# Fitting a minibinder to TsaE

A tyrosine sits midway along an exposed strand of TsaE, a tRNA threonylcarbamoyladenosine biosynthesis protein from Veillonellaceae. Our 87-residue minibinder pairs its second strand with that strand and rests its first helix alongside. All structures and binding outcomes here are computed by a model, not measured.

Target: MDEVNLTTHSEEETMAFGEWIGAHAVNDLFIALNGDLGTGKTHFVQGLAKGMGINDAVGSPTFMIMNYYEGVLPLKHFDFYRLGDEEDLYNIGWEEYSSGGVTVVEWADVFPALLPPESITVHIERINETMRHISLCWGKGAPESVVKEIIKYVACH

Starting binder: SPKEYKRFLFKFIVKKRNLQDLLKDIKKYFKGNYAMQIMLGLDGPYTIVKVIVPIEVEKEGEDLRRVISFFERLAKKYDAEFYDLGQ

Modelled complex:
């Protein structure tokens, strides 16, 4: 299990990091995105979508379970926060929507057993009003091309 | 890019058991149609499905009518409530 860490100093920087990852996204990229409310998870996802060429407004699906964004590489944005049972995910087609394209899951630690071996786990912590600490970890299954670009970005920032 | 689009919101309320087939039909219809969005939620035995469809301004009259007609057929097919929520 490998890990890197990054400090961002504004919402724009958090979004820019997401954008870098999105610009290098490949099919079957799976991001488990953890962090408390207000830490910038949605800004990270907005950046990710922008980097993938998805230019629509991206909002948190907290009151909805999943937002699907059609594109050259589709983005599936889940939020596990309000779910009490994994069965609800299977009822909406988790098996179909959790693979292919890019999947990002907010509050992924609610159901950690659903995270595939290719997942990249991202944790965002608040340092202060503008600064965030972002840690990323992954196993052998993670897309090597994306991991290399993440390491490259972190080394330069 | 240079084309101007309007985004139209639609909603289905459908039984959980019919959700997968409904979604399959929507995705098939809009395959290759970038910027389409689907939002899913749960409400008891039902699933709430919101669909945002970008429609090119120059083709709005014809394309919007086709989309509405298609969604009305899906609502009947899956015994779903259907709402055209507008722009």
């Amino acid at each position: 299990m490998d890990e890197v860490n990054l400090t961002t100093h504004s919402e724009e920087e958090t979004m820019a990091f997401g954008e870098w990852i999105g610009a290098h996204a490949v099919n079957d990229l799976f991001i488990a995105l953890n962090g408390d409310l207000g830490t910038g998870k949605t800004h990270f996802v907005q950046g990710l979508a922008k980097g993938m060429g998805i230019n629509d407004a991206v909002g948190s699906p907290t009151f909805m379970i999943m937002n699907y964004y059609e594109g050259v590489l589709p983005l599936k944005h889940f939020d596990f926060y309000r779910l009490g049972d994994e069965e609800d995910l299977y009822n909406i087609g988790w098996e179909e929507y959790s693979s292919g394209g890019v999947t990002v899951v907010e509050w992924a630690d609610v159901f950690p057993a659903l995270l595939p071996p290719e997942s990249i786990t991202v944790h965002i912590e608040r340092i202060n009003e503008t600064m965030r600490h972002i840690s990323l970890c992954w196993g052998k299954g993670a897309p090597e091309s994306v991991v290399k670009e993440i390491i490259k970005y972190v080394a330069c920032h | 890019s240079p084309k101007e689009y309007k985004r139209f919101l639609f909603k289905f309320i459908v039984k959980k058991r019919n959700l997968q087939d409904l979604l399959k039909d929507i995705k098939k219809y809009f395959k290759g149609n970038y910027a389409m969005q689907i939002m899913l939620g749960l409400d008891g035995p039902y699933t709430i499905v919101k669909v945002i469809v970008p429609i090119e301004v120059e083709k709005e009259g014809e394309d919007l009518r086709r989309v509405i007609s298609f969604f009305e057929r899906l609502a009947k097919k899956y015994d779903a409530e259907f709402y055209d929520l507008g722009q």

That tyrosine is target Y68. Below, residues numbered 56 or higher are the target's, and the rest are the binder's. Each mutant is compared with the working design, the best so far.

## 1. K27Y, G32K, M36I

Q: Helix residue K27 salt-bridges target E96, loop residue G32 has no steady contact, and strand residue M36 pairs with E70. Will these edits let the binder engage more strongly?

A: No, less strongly, the model predicts. It cannot place the binder reliably, so contacts offer no explanation.

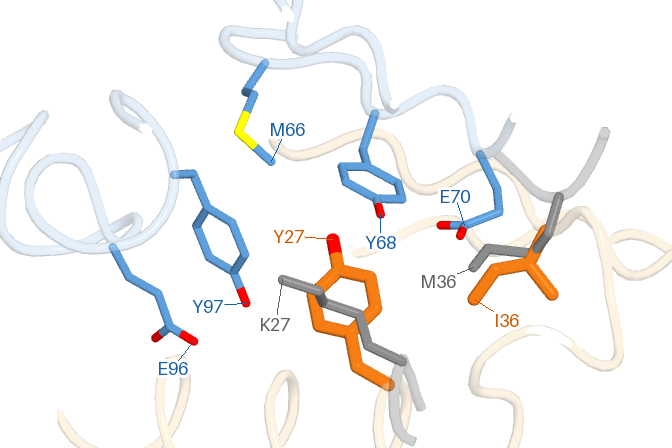
K27Y and M36I near target Y68, E70 and E96, with old side chains gray, new ones orange and target residues blue. The close-ups each come from a single predicted structure, whose polar contacts are dashed; the text goes by what most predictions agree on, which may be fewer bonds.

## 2. K27V, L40V

Q: K27 holds that salt bridge, while strand residue L40 pairs with target I65 and M66 and leans against M66. Do two valines make a better or worse binder?

A: A far better one, by prediction, and both are kept. V27 meets target Y68 and Y97, and V40 preserves the pairing. Valine plausibly suits both aromatic packing and strand geometry, but neither edit is isolated.

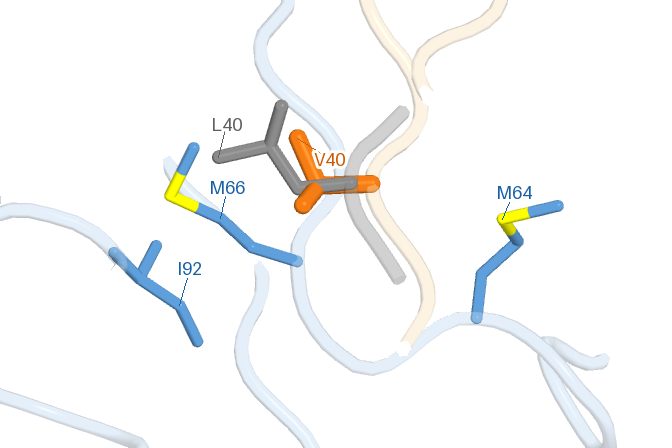
L40V beside target M64, M66 and I92.

## 3. M36K, I38M, I48D

Q: M36 and I38 pair with target E70 and Y68 respectively, and both touch Y68; I48, on the third strand, has no steady partner. How is binding affected by these edits?

A: Very negatively, in the prediction. No dependable pose emerges; new charges may unsettle the binder's sheet.

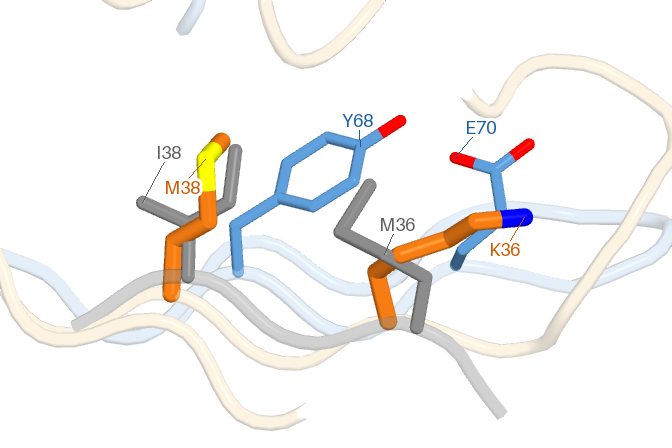
M36K and I38M beside target Y68 and E70.

## 4. Q20K

Q: Helix residue Q20 makes a backbone hydrogen bond with target N91 and touches I92 and G93. Does Q20K affect binding?

A: It seems to: predicted binding improves, and the edit is kept. Lysine makes the same contacts, so attraction to the nearby acidic E96 is one possible reason.

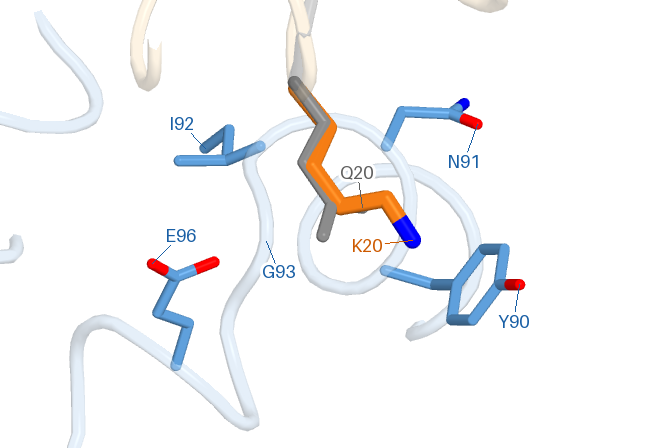
Q20K near target N91, I92, G93 and E96.

## 5. K50Y

Q: K50, on the third strand, now has no steady target contact. Suppose we order K50Y: does it bind better or worse?

A: Neither; predicted binding is about the same. Tyrosine reaches target M64, apparently adding little, and is not adopted here.

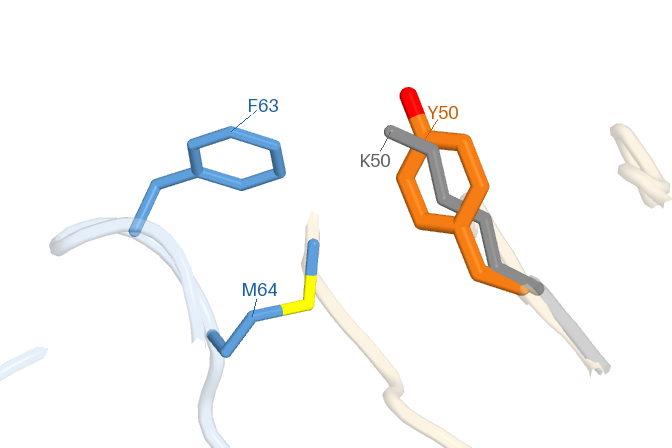
K50Y beside target F63 and M64.

## 6. L23F, Q37L, L42I

Q: Helix residue L23 touches target I92 and Y97. On the strand, Q37 hydrogen-bonds to N67 and touches Y69, and L42 meets I65 and D88. Is this mutant worth synthesizing for tighter binding?

A: No, it is predicted to bind worse. F23 trades I92 for M66 and Y68, L37 loses the hydrogen bond, and I42 keeps the same partners. Crowding by the ring or the missing bond could be responsible.

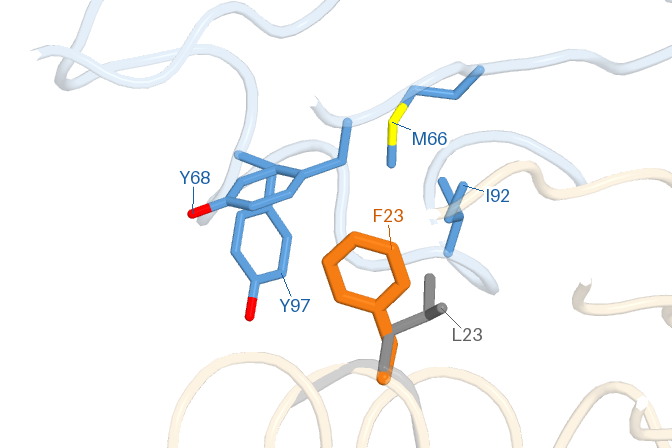
L23F among target M66, Y68, I92 and Y97.

## 7. L23F, F30L, V40A

Q: L23 rests on target I92 and Y97, helix residue F30 grazes E70, and V40 pairs with and packs against I65 and M66. Will these edits strengthen engagement?

A: No, modelled binding is far weaker, and the binder shifts. F23 again meets M66, Y68 and Y97, L30 has no steady contact, and A40 pairs with F63. Alanine may be too small to hold the strand in register.

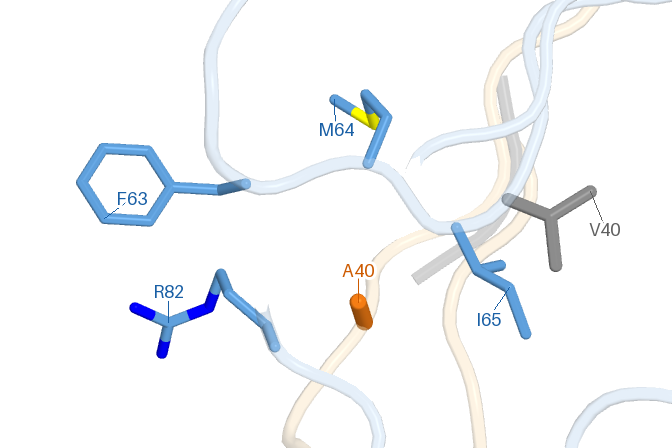
V40A near target F63, M64 and I65, with the old binder laid onto the new pose.

## 8. V27L, N33Y, I38H

Q: V27 touches target Y68 and Y97, loop residue N33 brushes E70, and I38 pairs with and lies against Y68. Do these edits give a better or worse binder?

A: A far worse one, by prediction, with no trustworthy pose. Polar histidine may be a poor substitute for isoleucine against Y68, though it is not tested alone.

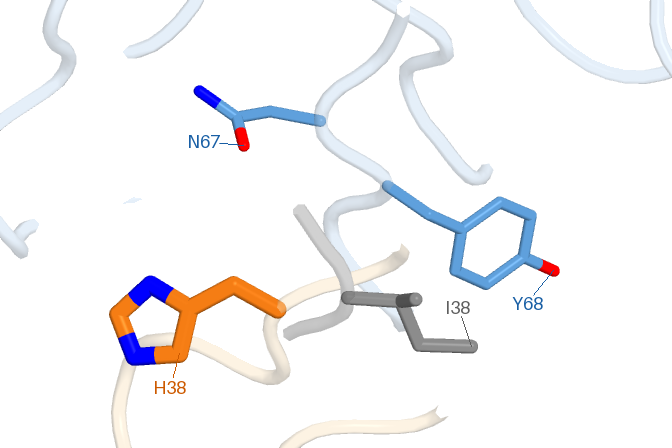
I38H beside target N67 and Y68.

## 9. V27L

Q: V27 sits against target Y68 and Y97. How is binding affected by V27L alone?

A: Negatively, the model says. Leucine reaches both tyrosines, but binder I38 loses its packing with Y68, and Y34 with E70. Branching farther from the backbone may disturb the neighboring fit.

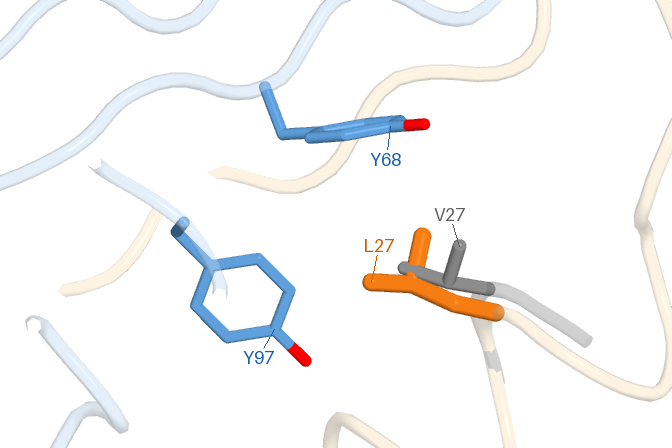
V27L beside target Y68 and Y97.

## 10. K24R, A35G, K50Y

Q: Helix residue K24 skims target E96 and Y97, strand residue A35 grazes E70, and K50 has no steady partner. Do these edits affect binding?

A: They seem to: predicted binding improves greatly, and all three join the working design. R24 salt-bridges E96, G35 pairs with E70, and Y50 meets M64. Since K50Y alone changes little, arginine's reach or glycine's flexibility probably contributes.

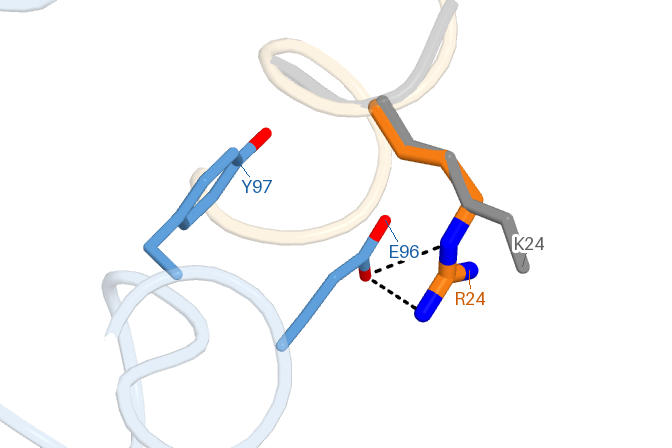
K24R beside target E96 and Y97.

## 11. R7K, K20H, I38W

Q: R7, on the first strand, hydrogen-bonds to the backbone of target D56; K20 contacts N91, I92 and G93; I38 lies on Y68. If ordered, would this mutant bind better or worse?

A: Worse; predicted binding drops sharply. K7 keeps its bond, H20 exchanges I92 for a hydrogen bond to E96, and W38 spreads across M66, Y68 and Y97. Binder L23 loses I92 and V27 loses Y68, suggesting that tryptophan crowds the helix.

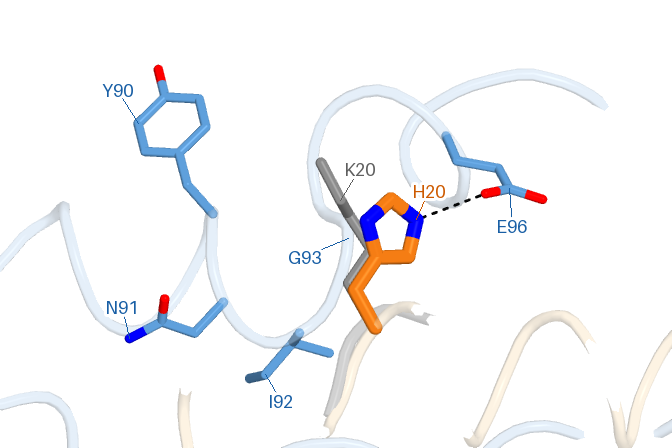
K20H near target N91, I92, G93 and E96.

## 12. R7K, K16N, L19A

Q: R7 bonds to target D56. On the helix, K16 salt-bridges D88 and L19 touches N91 and I92. Is this mutant worth making for tighter binding?

A: Probably not; computed binding looks unchanged. N16 and A19 hardly reach the target, while K7 adds a salt bridge to D56 that may compensate.

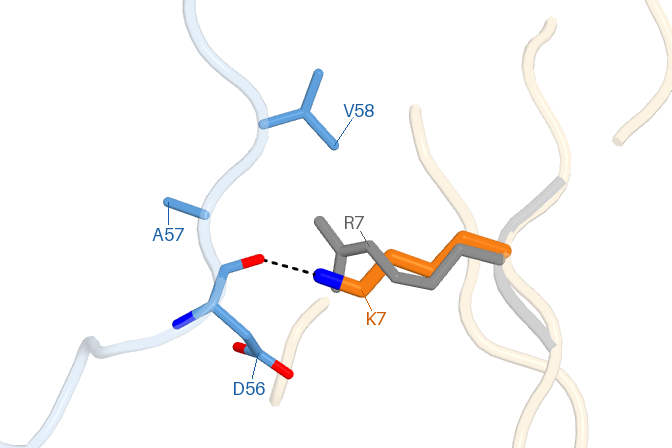
R7K beside target D56, A57 and V58.

## 13. L19N, Y34H, M36S

Q: L19 touches target N91 and I92, loop residue Y34 covers E70 through V72, and M36 lies against Y68 and E70. Will these edits tighten the binder's grip?

A: No, the predicted grip is about as strong. N19 makes a backbone bond with N91, H34 retains G71 and V72, and S36 still pairs with E70. The original side chains appear dispensable.

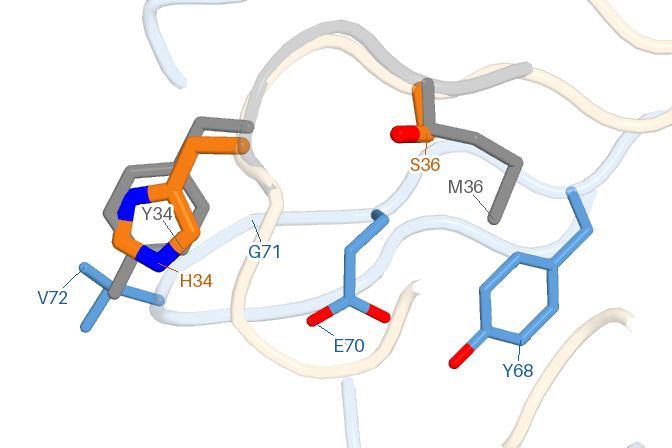
Y34H and M36S near target Y68, E70, G71 and V72.

## 14. R7K, V27R, Y34E

Q: R7 bonds to target D56, V27 meets Y68 and Y97, and Y34 covers E70 through V72. Do these edits make the binder better or worse?

A: Neither; it stays comparable in the model. K7 keeps its bond, and R27 touches both tyrosines while bonding to E96 and Y97. Those gains may offset E34's faint contact and the loss of G35's pairing.

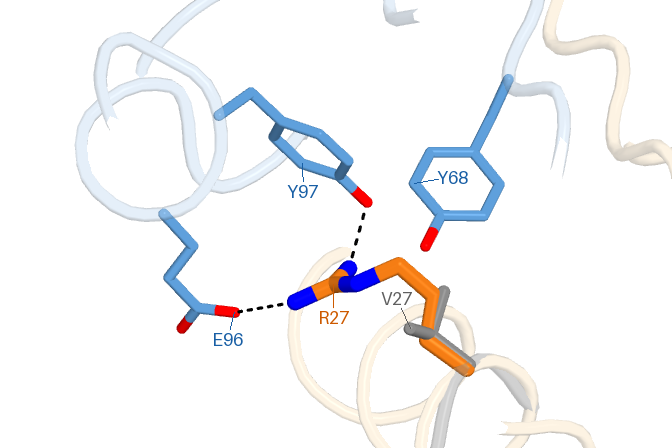
V27R beside target Y68, E96 and Y97.

## 15. K20Q, R24Y, V40L

Q: K20 contacts target N91 through G93, R24 salt-bridges E96, and V40 pairs with I65 and M66. How is binding affected by these edits?

A: Negatively, by prediction. Q20 retains only G93, Y24 loses the salt bridge, and L40 stays paired but leans onto M66 and I92. Removing two positive charges near E96 plausibly contributes.

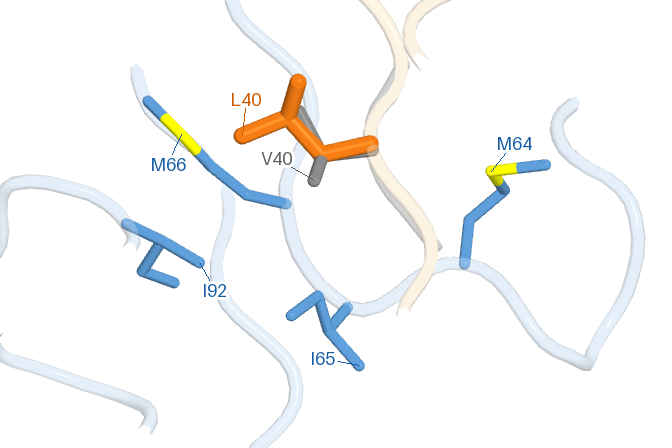
V40L among target M64, I65, M66 and I92.

## What the predictions favor

The best design is mutant 10, which carries Q20K, K24R, K27V, A35G, L40V and K50Y. It is predicted to bind far better than the start, with a confidently modelled interface.

Final binder: SPKEYKRFLFKFIVKKRNLKDLLRDIVKYFKGNYGMQIMVGLDGPYTIVYVIVPIEVEKEGEDLRRVISFFERLAKKYDAEFYDLGQ

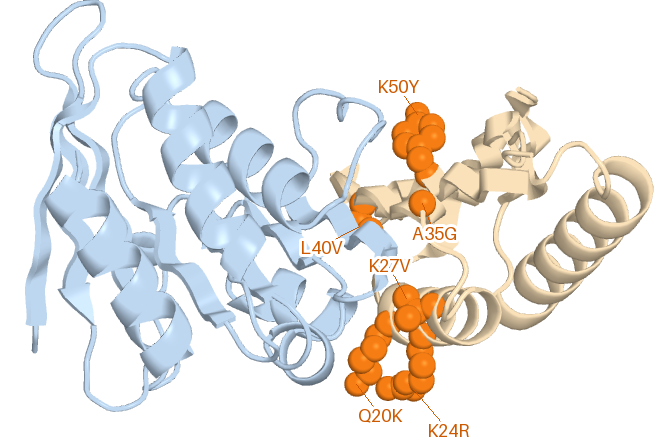
The final complex, with the target pale blue, the binder pale orange and side chains that differ from the start as orange spheres.

The predictions favor a binder strand, positions 35 to 40, whose backbone pairs along target I65 to E70. The best version has glycine at 35, isoleucine at 38 against Y68, and valine at 40, though each is varied only alongside other edits.

On the binder's helix, they favor positive side chains at 20 and 24 near target E96, leucine at 23 against I92 and Y97, and valine at 27 against the two tyrosines. Arginine at 27 is tolerated in combination, as are some changes at 7, 16, 19, 34 and 36.

They disfavor leucine at 27 and, less certainly because the edits come in groups, phenylalanine at 23, alanine or leucine at 40, and methionine, histidine or tryptophan at 38.